# Nanobody design against cell wall-active antibiotic response 4TMS protein YvqF from Natranaerovirga

Target sequence, possibly a single domain of the protein: MSLKKKGIAFIALSGAGFLIYKVTGKVNKLKNEYEKCFTFTGKEIRYDQEIFNSESVAAAFSAVEIDFTGAELEEDVNILDLYCEFSAISIKVPEDWNIILEGKNKKSAIQNKAINENDYEDGPKLIIKYDIRFSALEIKN

Starting nanobody, numbered sequentially along the chain: QVQLVESGGGLVQVGGSLRLSCVVSGSSSNDYIIGWYRQAPGKRREMVADILSSGRTLYAGSVKGRFTISRDNAKKTSYLQMNNVKPEDTGVYYCRLLKRYLYWGQGTQVTVSS

Predicted starting complex, target first:
């Protein structure tokens, strides 16, 4: 029964091909929607005397560290629009920034370990607007 | 393309009230932060108030208790209610929308007179 065995092999290959197609489609969609997109990688983004202009970042199957300690802000209110899926994200922030977390969490851990003197009405604010799924997010000093 | 149109500026006496409006066009969703910034002559543009898509509000300390920001997502409009205005509230008031990028309105003048 060569045709039945070929049929079973075709179904198995189609299943694997369909999963690869779905993952590739997701990655392409994220690359179109987010200014920075990290997939299947480990990466560190460090702002060293650089201006942070509100940005969008996506991570999928990745470990990403974002270090804002050297960043300069031109605006009083800034946003990091963050999408994470099957990822681990660590964000290091200066102690004088006010960190505001807002977003959606699906089966993910969020830990804000940053020392916030908080509601400094005169200090710069970073709003981390997150959509995280099956991921870990840590904010620290 | 996102566009912001401010209205409601003008002359107001110290202690009076004024209401600013900002109409948002060109956005298919309400998932943005919208707010009001002001610039007095010779000063940098400063935050007055912001309202998040969740409804959470942020105020500059100098306006807290006197100004109230709100938004009507059905009308795609943000409002700034300015009560008990002071001379230091004089300036050009800009609507600002923050999503992925910053968008600014052209500004509306508010002048507080004695």
């Amino acid at each position: 029964m060569s045709l039945k065995k070929k049929g079973i092999a075709f179904i198995a290959l189609s299943g694997a091909g369909f999963l690869i197609y779905k993952v590739t489609g997701k990655v392409n969609k994220l690359k179109n929607e987010y200014e920075k997109c990290f997939t299947f990688t480990g990466k560190e983004i460090r702002y060293d005397q650089e201006i942070f202009n509100s940005e969008s970042v996506a991570a999928a199957f990745s470990a990403v560290e974002i270090d804002f300690t050297g960043a300069e802000l031109e605006e009083d209110v800034n946003i990091l629009d963050l999408y994470c899926e099957f990822s681990a994200i660590s964000i290091k922030v200066p102690e004088d920034w006010n960190i505001i977390l807002e977003g959606k969490n699906k089966k993910s851990a969020i830990q804000n370990k940053a020392i916030n003197e908080n509601d400094y009405e005169d200090g710069p604010k970073l709003i981390i607007k997150y959509d995280i799924r099956f991921s870990a997010l840590e904010i620290k000093n | 393309q996102v566009q912001l149109v401010e209205s409601g500026g003008g002359l107001v006496q110290v202690g009076g009230s004024l209401r600013l409006s900002c109409v948002v066009s060109g956005s298919s969703s309400n998932d943005y932060i919208i707010g009001w910034y002001r610039q007095a002559p010779g000063k940098r543009r400063e935050m007055v108030a912001d309202i998040l898509s969740s409804g959470r509000t942020l105020y500059a300390g100098s306006v807290k208790g006197r100004f109230t920001i709100s938004r009507d997502n059905a009308k795609k409009t943000s409002y700034l209610q300015m009560n008990n205005v002071k001379p230091e509230d004089t300036g050009v008031y800009y609507c600002r929308l923050l999503k992925r990028y910053l968008y600014w309105g052209q500004g509306t003048q508010v002048t507080v007179s004695s």

All structures and binding outcomes here were computed, not measured.

## Step 1: L52R

The binder's L52, in CDR2, packed against E102 on a target strand. The L52R variant was predicted to bind worse and was dropped. It gave no reliable pose, so the contacts could not explain the loss. Although arginine can pair with glutamate, its long, charged side chain may have fitted poorly where leucine had sat.

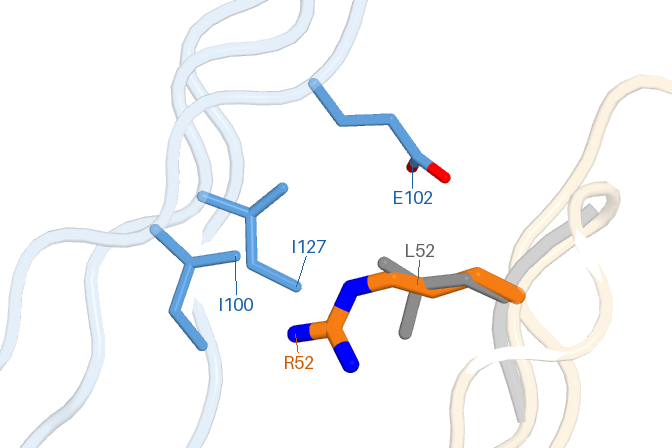
L52R laid onto the earlier design's pose near target I100, E102 and I127, with the old side chain gray, the new one orange and target residues blue. These views use one predicted model apiece and draw its polar contacts as dashes; the discussion ignores those that don't recur across predictions.

## Step 2: K99F

K99, in the binder's CDR3, only grazed target I79. With K99F, the starting design was far outperformed in predicted binding, and the variant became the working design.

F99 itself merely brushed target D81, so direct contact did not account for the gain. Elsewhere, binder R45 formed a salt bridge with target E75, while binder R100 gained a salt bridge with target E33 and a backbone hydrogen bond with target D81. Binder R96 lost its salt bridge to E75, and binder L98 its packing on target N78. The phenylalanine may have acted by changing how CDR3 settled.

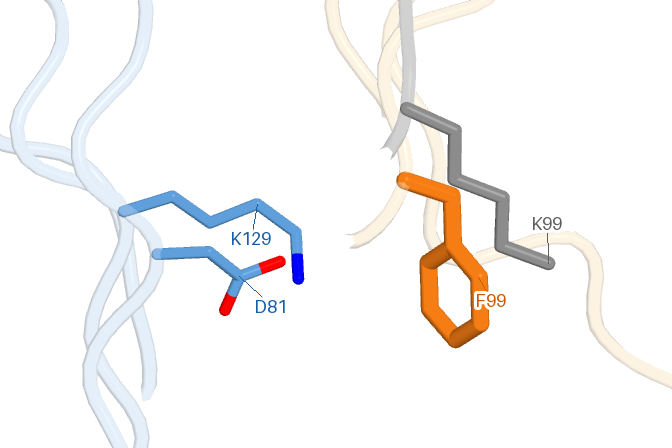
K99F beside target D81 and K129.

## Step 3: L58F and Y101K

The binder's L58, in CDR2, packed on target I100, and its Y101, in CDR3, packed on target E35. Together, L58F and Y101K reduced predicted target engagement, and neither was kept.

F58 reached target I100, K125 and I127, whereas K101 made no lasting contact. The binder also lost the R45 salt bridge to target E75, the M47 backbone hydrogen bond to target D76 and the R100 hydrogen bond to target Y34. The larger ring may have disturbed the binder's seating, but this step could not separate the mutations.

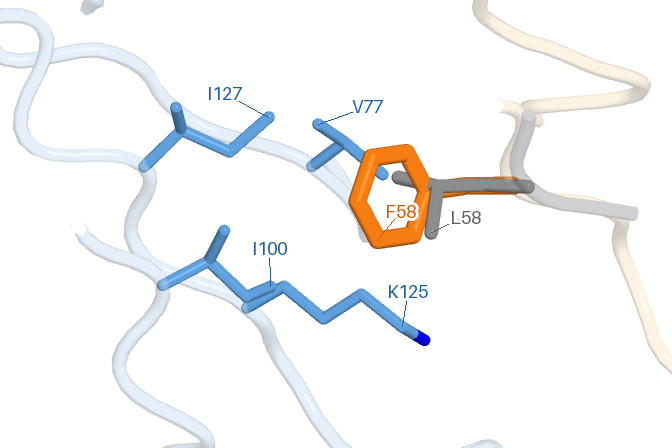
L58F among target V77, I100, K125 and I127.

## Step 4: D31Q

D31, in the binder's CDR1, formed salt bridges with target K104 and K129. In the predictions, D31Q seemed to hurt binding, so the aspartate stayed. Q31 made only a backbone hydrogen bond with K129. A neutral amide cannot offset a lysine's charge as a carboxylate does, which probably explained the loss.

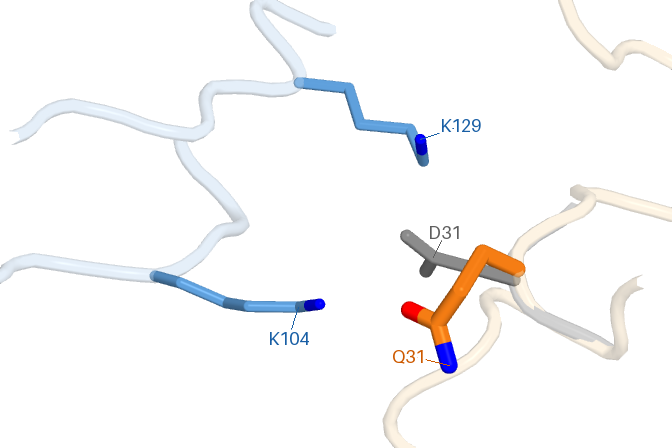
D31Q beside target K104 and K129.

## Step 5: D31Y and R100Y

Binder D31 still paired with target K104 and K129. Binder R100, in CDR3, packed on target E33, Y34 and S56, with a salt bridge to E33, a hydrogen bond to Y34 and backbone hydrogen bonds to S56 and D81. Compared with the working design, the D31Y and R100Y variant was expected to bind far more weakly, and it was set aside.

The pose shifted, putting Y31 on target F40 and Y100 on target F86 and F134. Removing charged partners probably weakened the original site enough for the tyrosines to settle on aromatic surfaces instead. Neither mutation could be blamed individually.

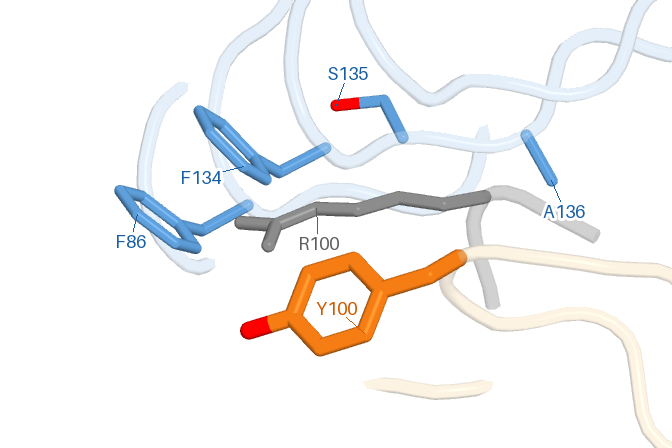
R100Y, with the old binder laid onto the new pose, near target F86, F134, S135 and A136.

## Step 6: L98P

The binder's L98, in CDR3, packed on I79 in a target strand. The L98P variant was a much poorer binder by prediction and was discarded. No trustworthy pose emerged. Proline offers less reach, lacks a backbone NH and restricts the chain, so it may have both removed packing and distorted CDR3.

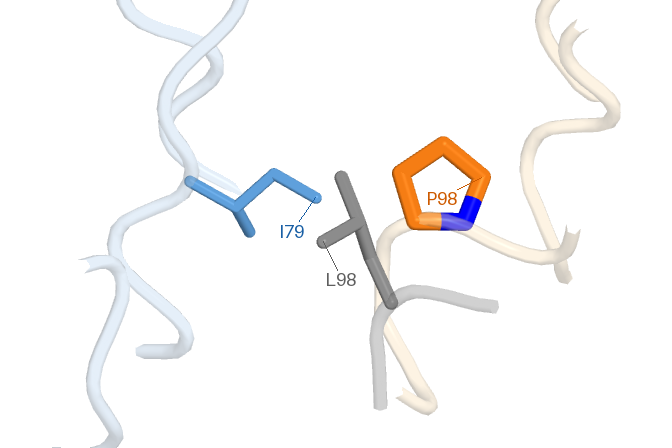
L98P beside target I79.

## Step 7: S28D and S53P

The binder's S28, in CDR1, had no stable target contact, and its S53, in CDR2, lightly touched target E102. With S28D and S53P, predicted binding far surpassed that of the working design, and both mutations were carried forward.

D28 remained without a stable contact, while P53 packed on E102. Binder D31 gained a backbone hydrogen bond with target K129 and binder L98 reached target D81, although binder R100 stopped packing on target S56. Proline may have held CDR2 in a useful shape, and aspartate may have influenced CDR1, but their contributions were not isolated.

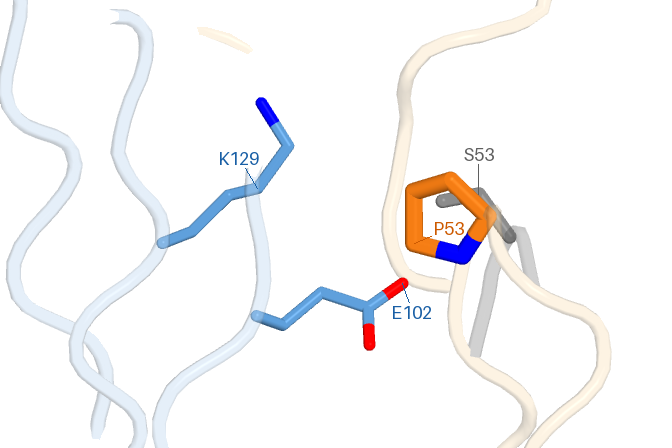
S53P near target E102 and K129.

## Step 8: L98F

Binder L98 now packed on target I79 and D81. L98F improved computed target engagement, and the variant became the working design.

F98 kept that packing and extended it to target S54 and E55. The broad ring probably covered this surface more fully than leucine had. Binder W104 gained packing on target E75, and binder R100 traded its salt bridge with target E33 for one with D81, also coming close to the like-charged target K129. The binder's D31 lost its bridge to target K104, and its P53 stopped packing on target E102, so neither contact appeared essential.

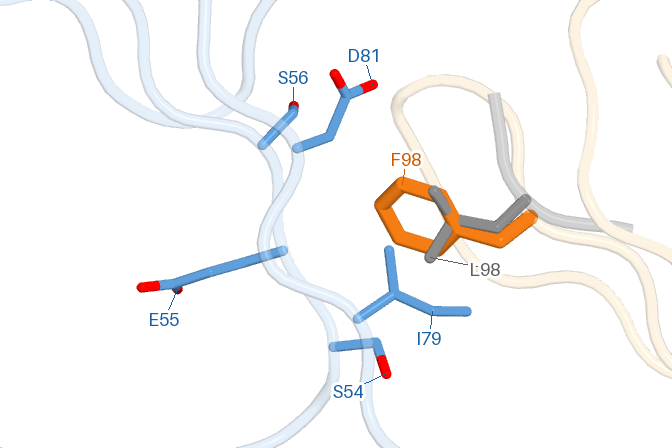
L98F among target S54, E55, S56, I79 and D81.

## Step 9: R100H

Binder R100 packed on and hydrogen-bonded to target Y34, made a backbone hydrogen bond with S56, and bridged to D81 while lying near K129. R100H appeared neutral for predicted binding, and the arginine was retained.

H100 packed on target E33 and Y34, made backbone hydrogen bonds with S56 and D81, and added a further hydrogen bond to D81. Binder D31 regained its salt bridge with target K104. These contacts, with relief of the repulsion from K129, may have compensated for the lost arginine salt bridge.

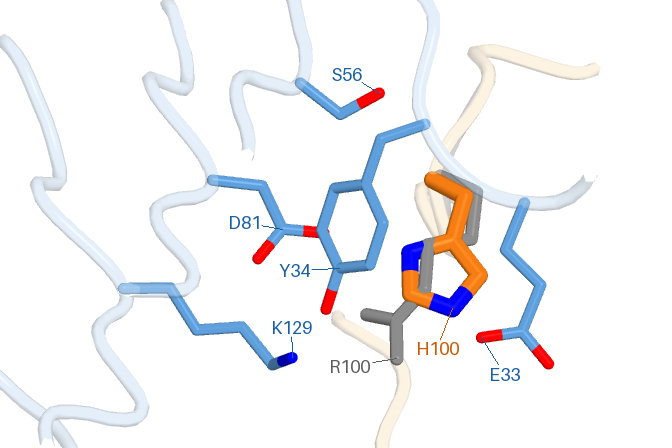
R100H among target E33, Y34, S56, D81 and K129.

## Step 10: S54A

The binder's S54, in CDR2, hydrogen-bonded to target E102 through both backbone and side-chain contacts. The S54A variant was expected to bind about as tightly as the working design and was not adopted. A54 kept the backbone bond and packed on E102, suggesting that the hydroxyl added little beyond what a small nonpolar side chain could supply.

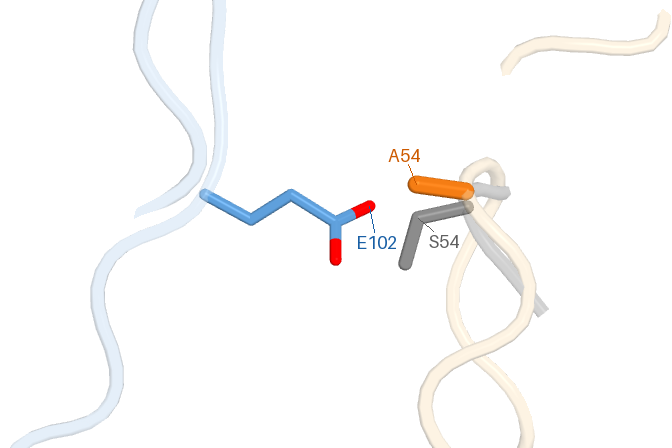
The binder's S54A beside target E102.

## Step 11: L58R

Binder L58 packed on target I100 and I127. The L58R variant was modelled to bind worse and was dropped. R58 kept that packing but brought a positive charge close to target K125, and binder L52 lost contact with I127. Repulsion and crowding were plausible causes, since leucine had covered this hydrophobic patch with less bulk and no charge.

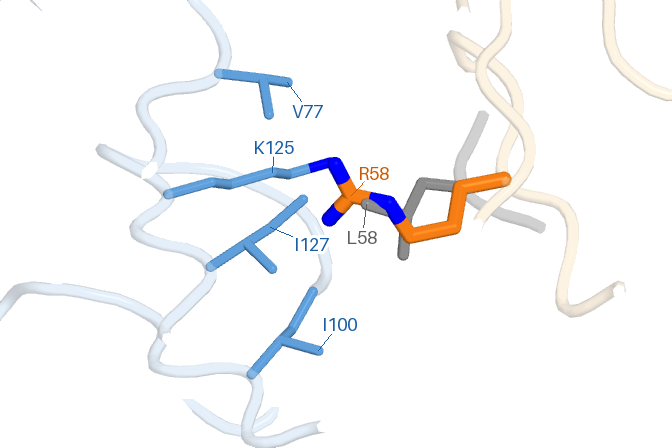
L58R among target V77, I100, K125 and I127.

## Step 12: Y101K

Binder Y101 packed on E35 in a target loop. With Y101K alone, the variant roughly matched the working design in predicted binding, and the tyrosine stayed. K101 only skimmed E35 and formed no salt bridge, so the ring's packing seemed dispensable. This pointed toward L58F as the liability in step 3, although the surrounding design had changed since then.

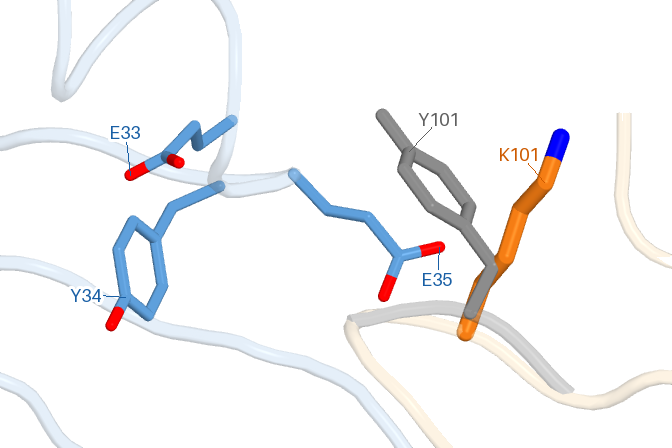
Y101K near target E33, Y34 and E35.

## Step 13: F98P

Binder F98 covered target S54, E55, I79 and D81. F98P sharply reduced predicted target engagement and was rejected.

P98 had no persistent contact, and the damage reached the framework: binder R44 lost its links to target E74 and D76, and binder R45 its salt bridge to E75. Binder D31 came near the like-charged target D131. New packing of binder P53 on target K129 and binder Y101 on target E33 did not compensate. Together with steps 6 and 8, this suggested that a large hydrophobic residue at 98 helped seat the whole interface.

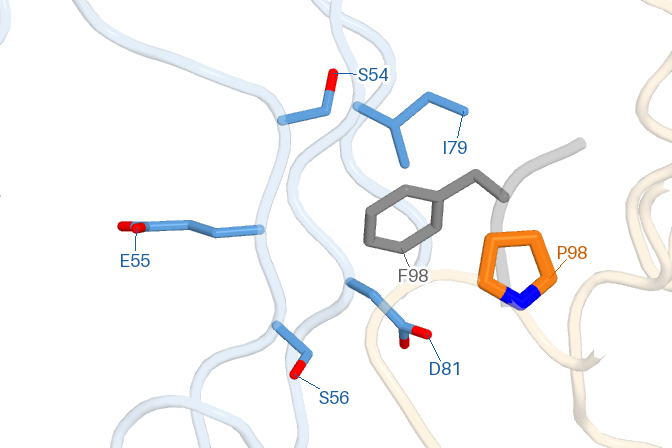
F98P among target S54, E55, S56, I79 and D81.

## Step 14: D50Q

D50, in the binder's CDR2, made only glancing contact with target V77. D50Q looked harmful to predicted binding and was not kept. Q50 packed on V77, so the contacts offered no clear explanation. The longer side chain may have placed a polar amide against a nonpolar surface, or the aspartate may have supported the binder's own structure.

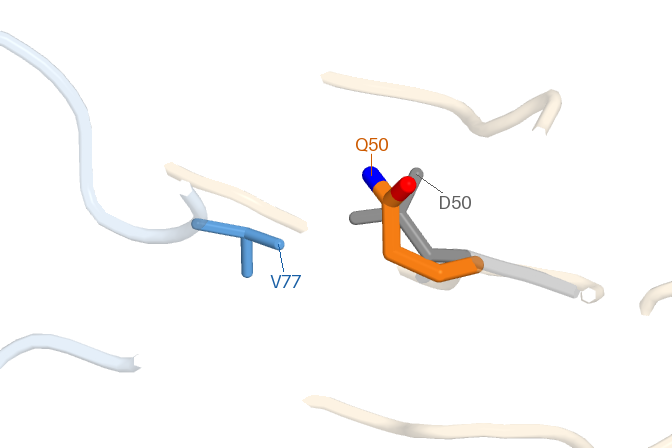
D50Q beside target V77.

## Step 15: L52V and R96K

Binder L52 packed on target E102 and I127, and binder R96, in CDR3, hydrogen-bonded to the backbone of target V77. The variant with L52V and R96K was expected to bind more weakly, leaving the working design unchanged.

V52 touched E102 but no longer reached I127. K96 lost the hydrogen bond and only brushed target V77 and I79. Binder R44 also lost its bond to the backbone of target E74, and binder W104 its packing on E75. Shorter reach at either position could have been responsible.

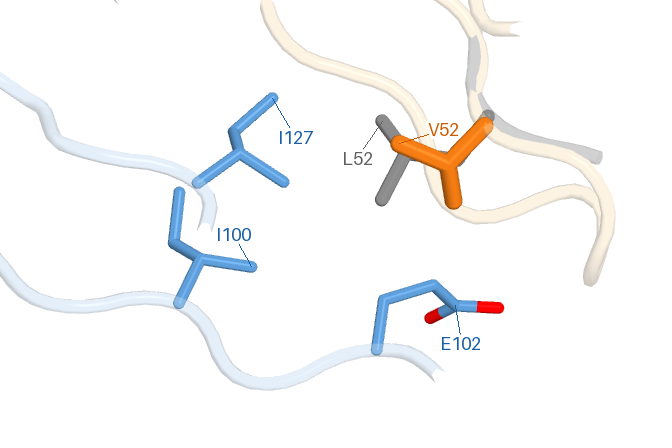
L52V near target I100, E102 and I127.

## The resulting design

The best design came from step 8 and carried S28D, S53P, L98F and K99F. It was predicted to bind far better than the starting nanobody, with a confidently modelled interface.

Its sequence: QVQLVESGGGLVQVGGSLRLSCVVSGSDSNDYIIGWYRQAPGKRREMVADILPSGRTLYAGSVKGRFTISRDNAKKTSYLQMNNVKPEDTGVYYCRLFFRYLYWGQGTQVTVSS

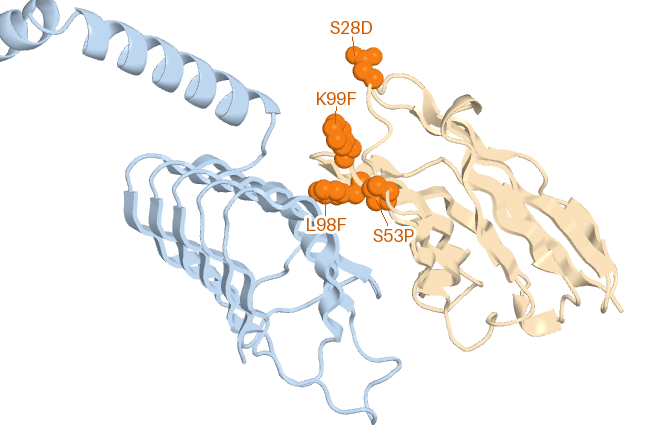
The whole final complex, with the target pale blue, the binder pale orange and side chains that differ from the start shown as orange spheres.

## What this target wants from a binder

The predictions favored hydrophobic packing on the target's strands, bordered by complementary charges. Phenylalanine at binder 98 covered target S54, E55, I79 and D81. Binder I33, L52 and L58 packed around target I127, with L58 also on I100. F99 and the D28/P53 pair brought large predicted gains with little direct contact, perhaps by shaping the loops.

Among polar contacts, the predictions favored an acidic residue at binder 31 facing target K129. The best design also used framework R44, R45, M47 and W104 against the target's acidic E74–D76 loop, and R96 against the backbone of target V77, though none was tested alone. There was latitude at binder 54, 100 and 101, where alanine, histidine and lysine, respectively, left predicted binding about the same.

The predictions most strongly disfavored proline at binder 98 and paired tyrosines at 31 and 100. They also argued against arginine at 52 or 58, glutamine at 31 or 50, and the combinations L52V with R96K and L58F with Y101K.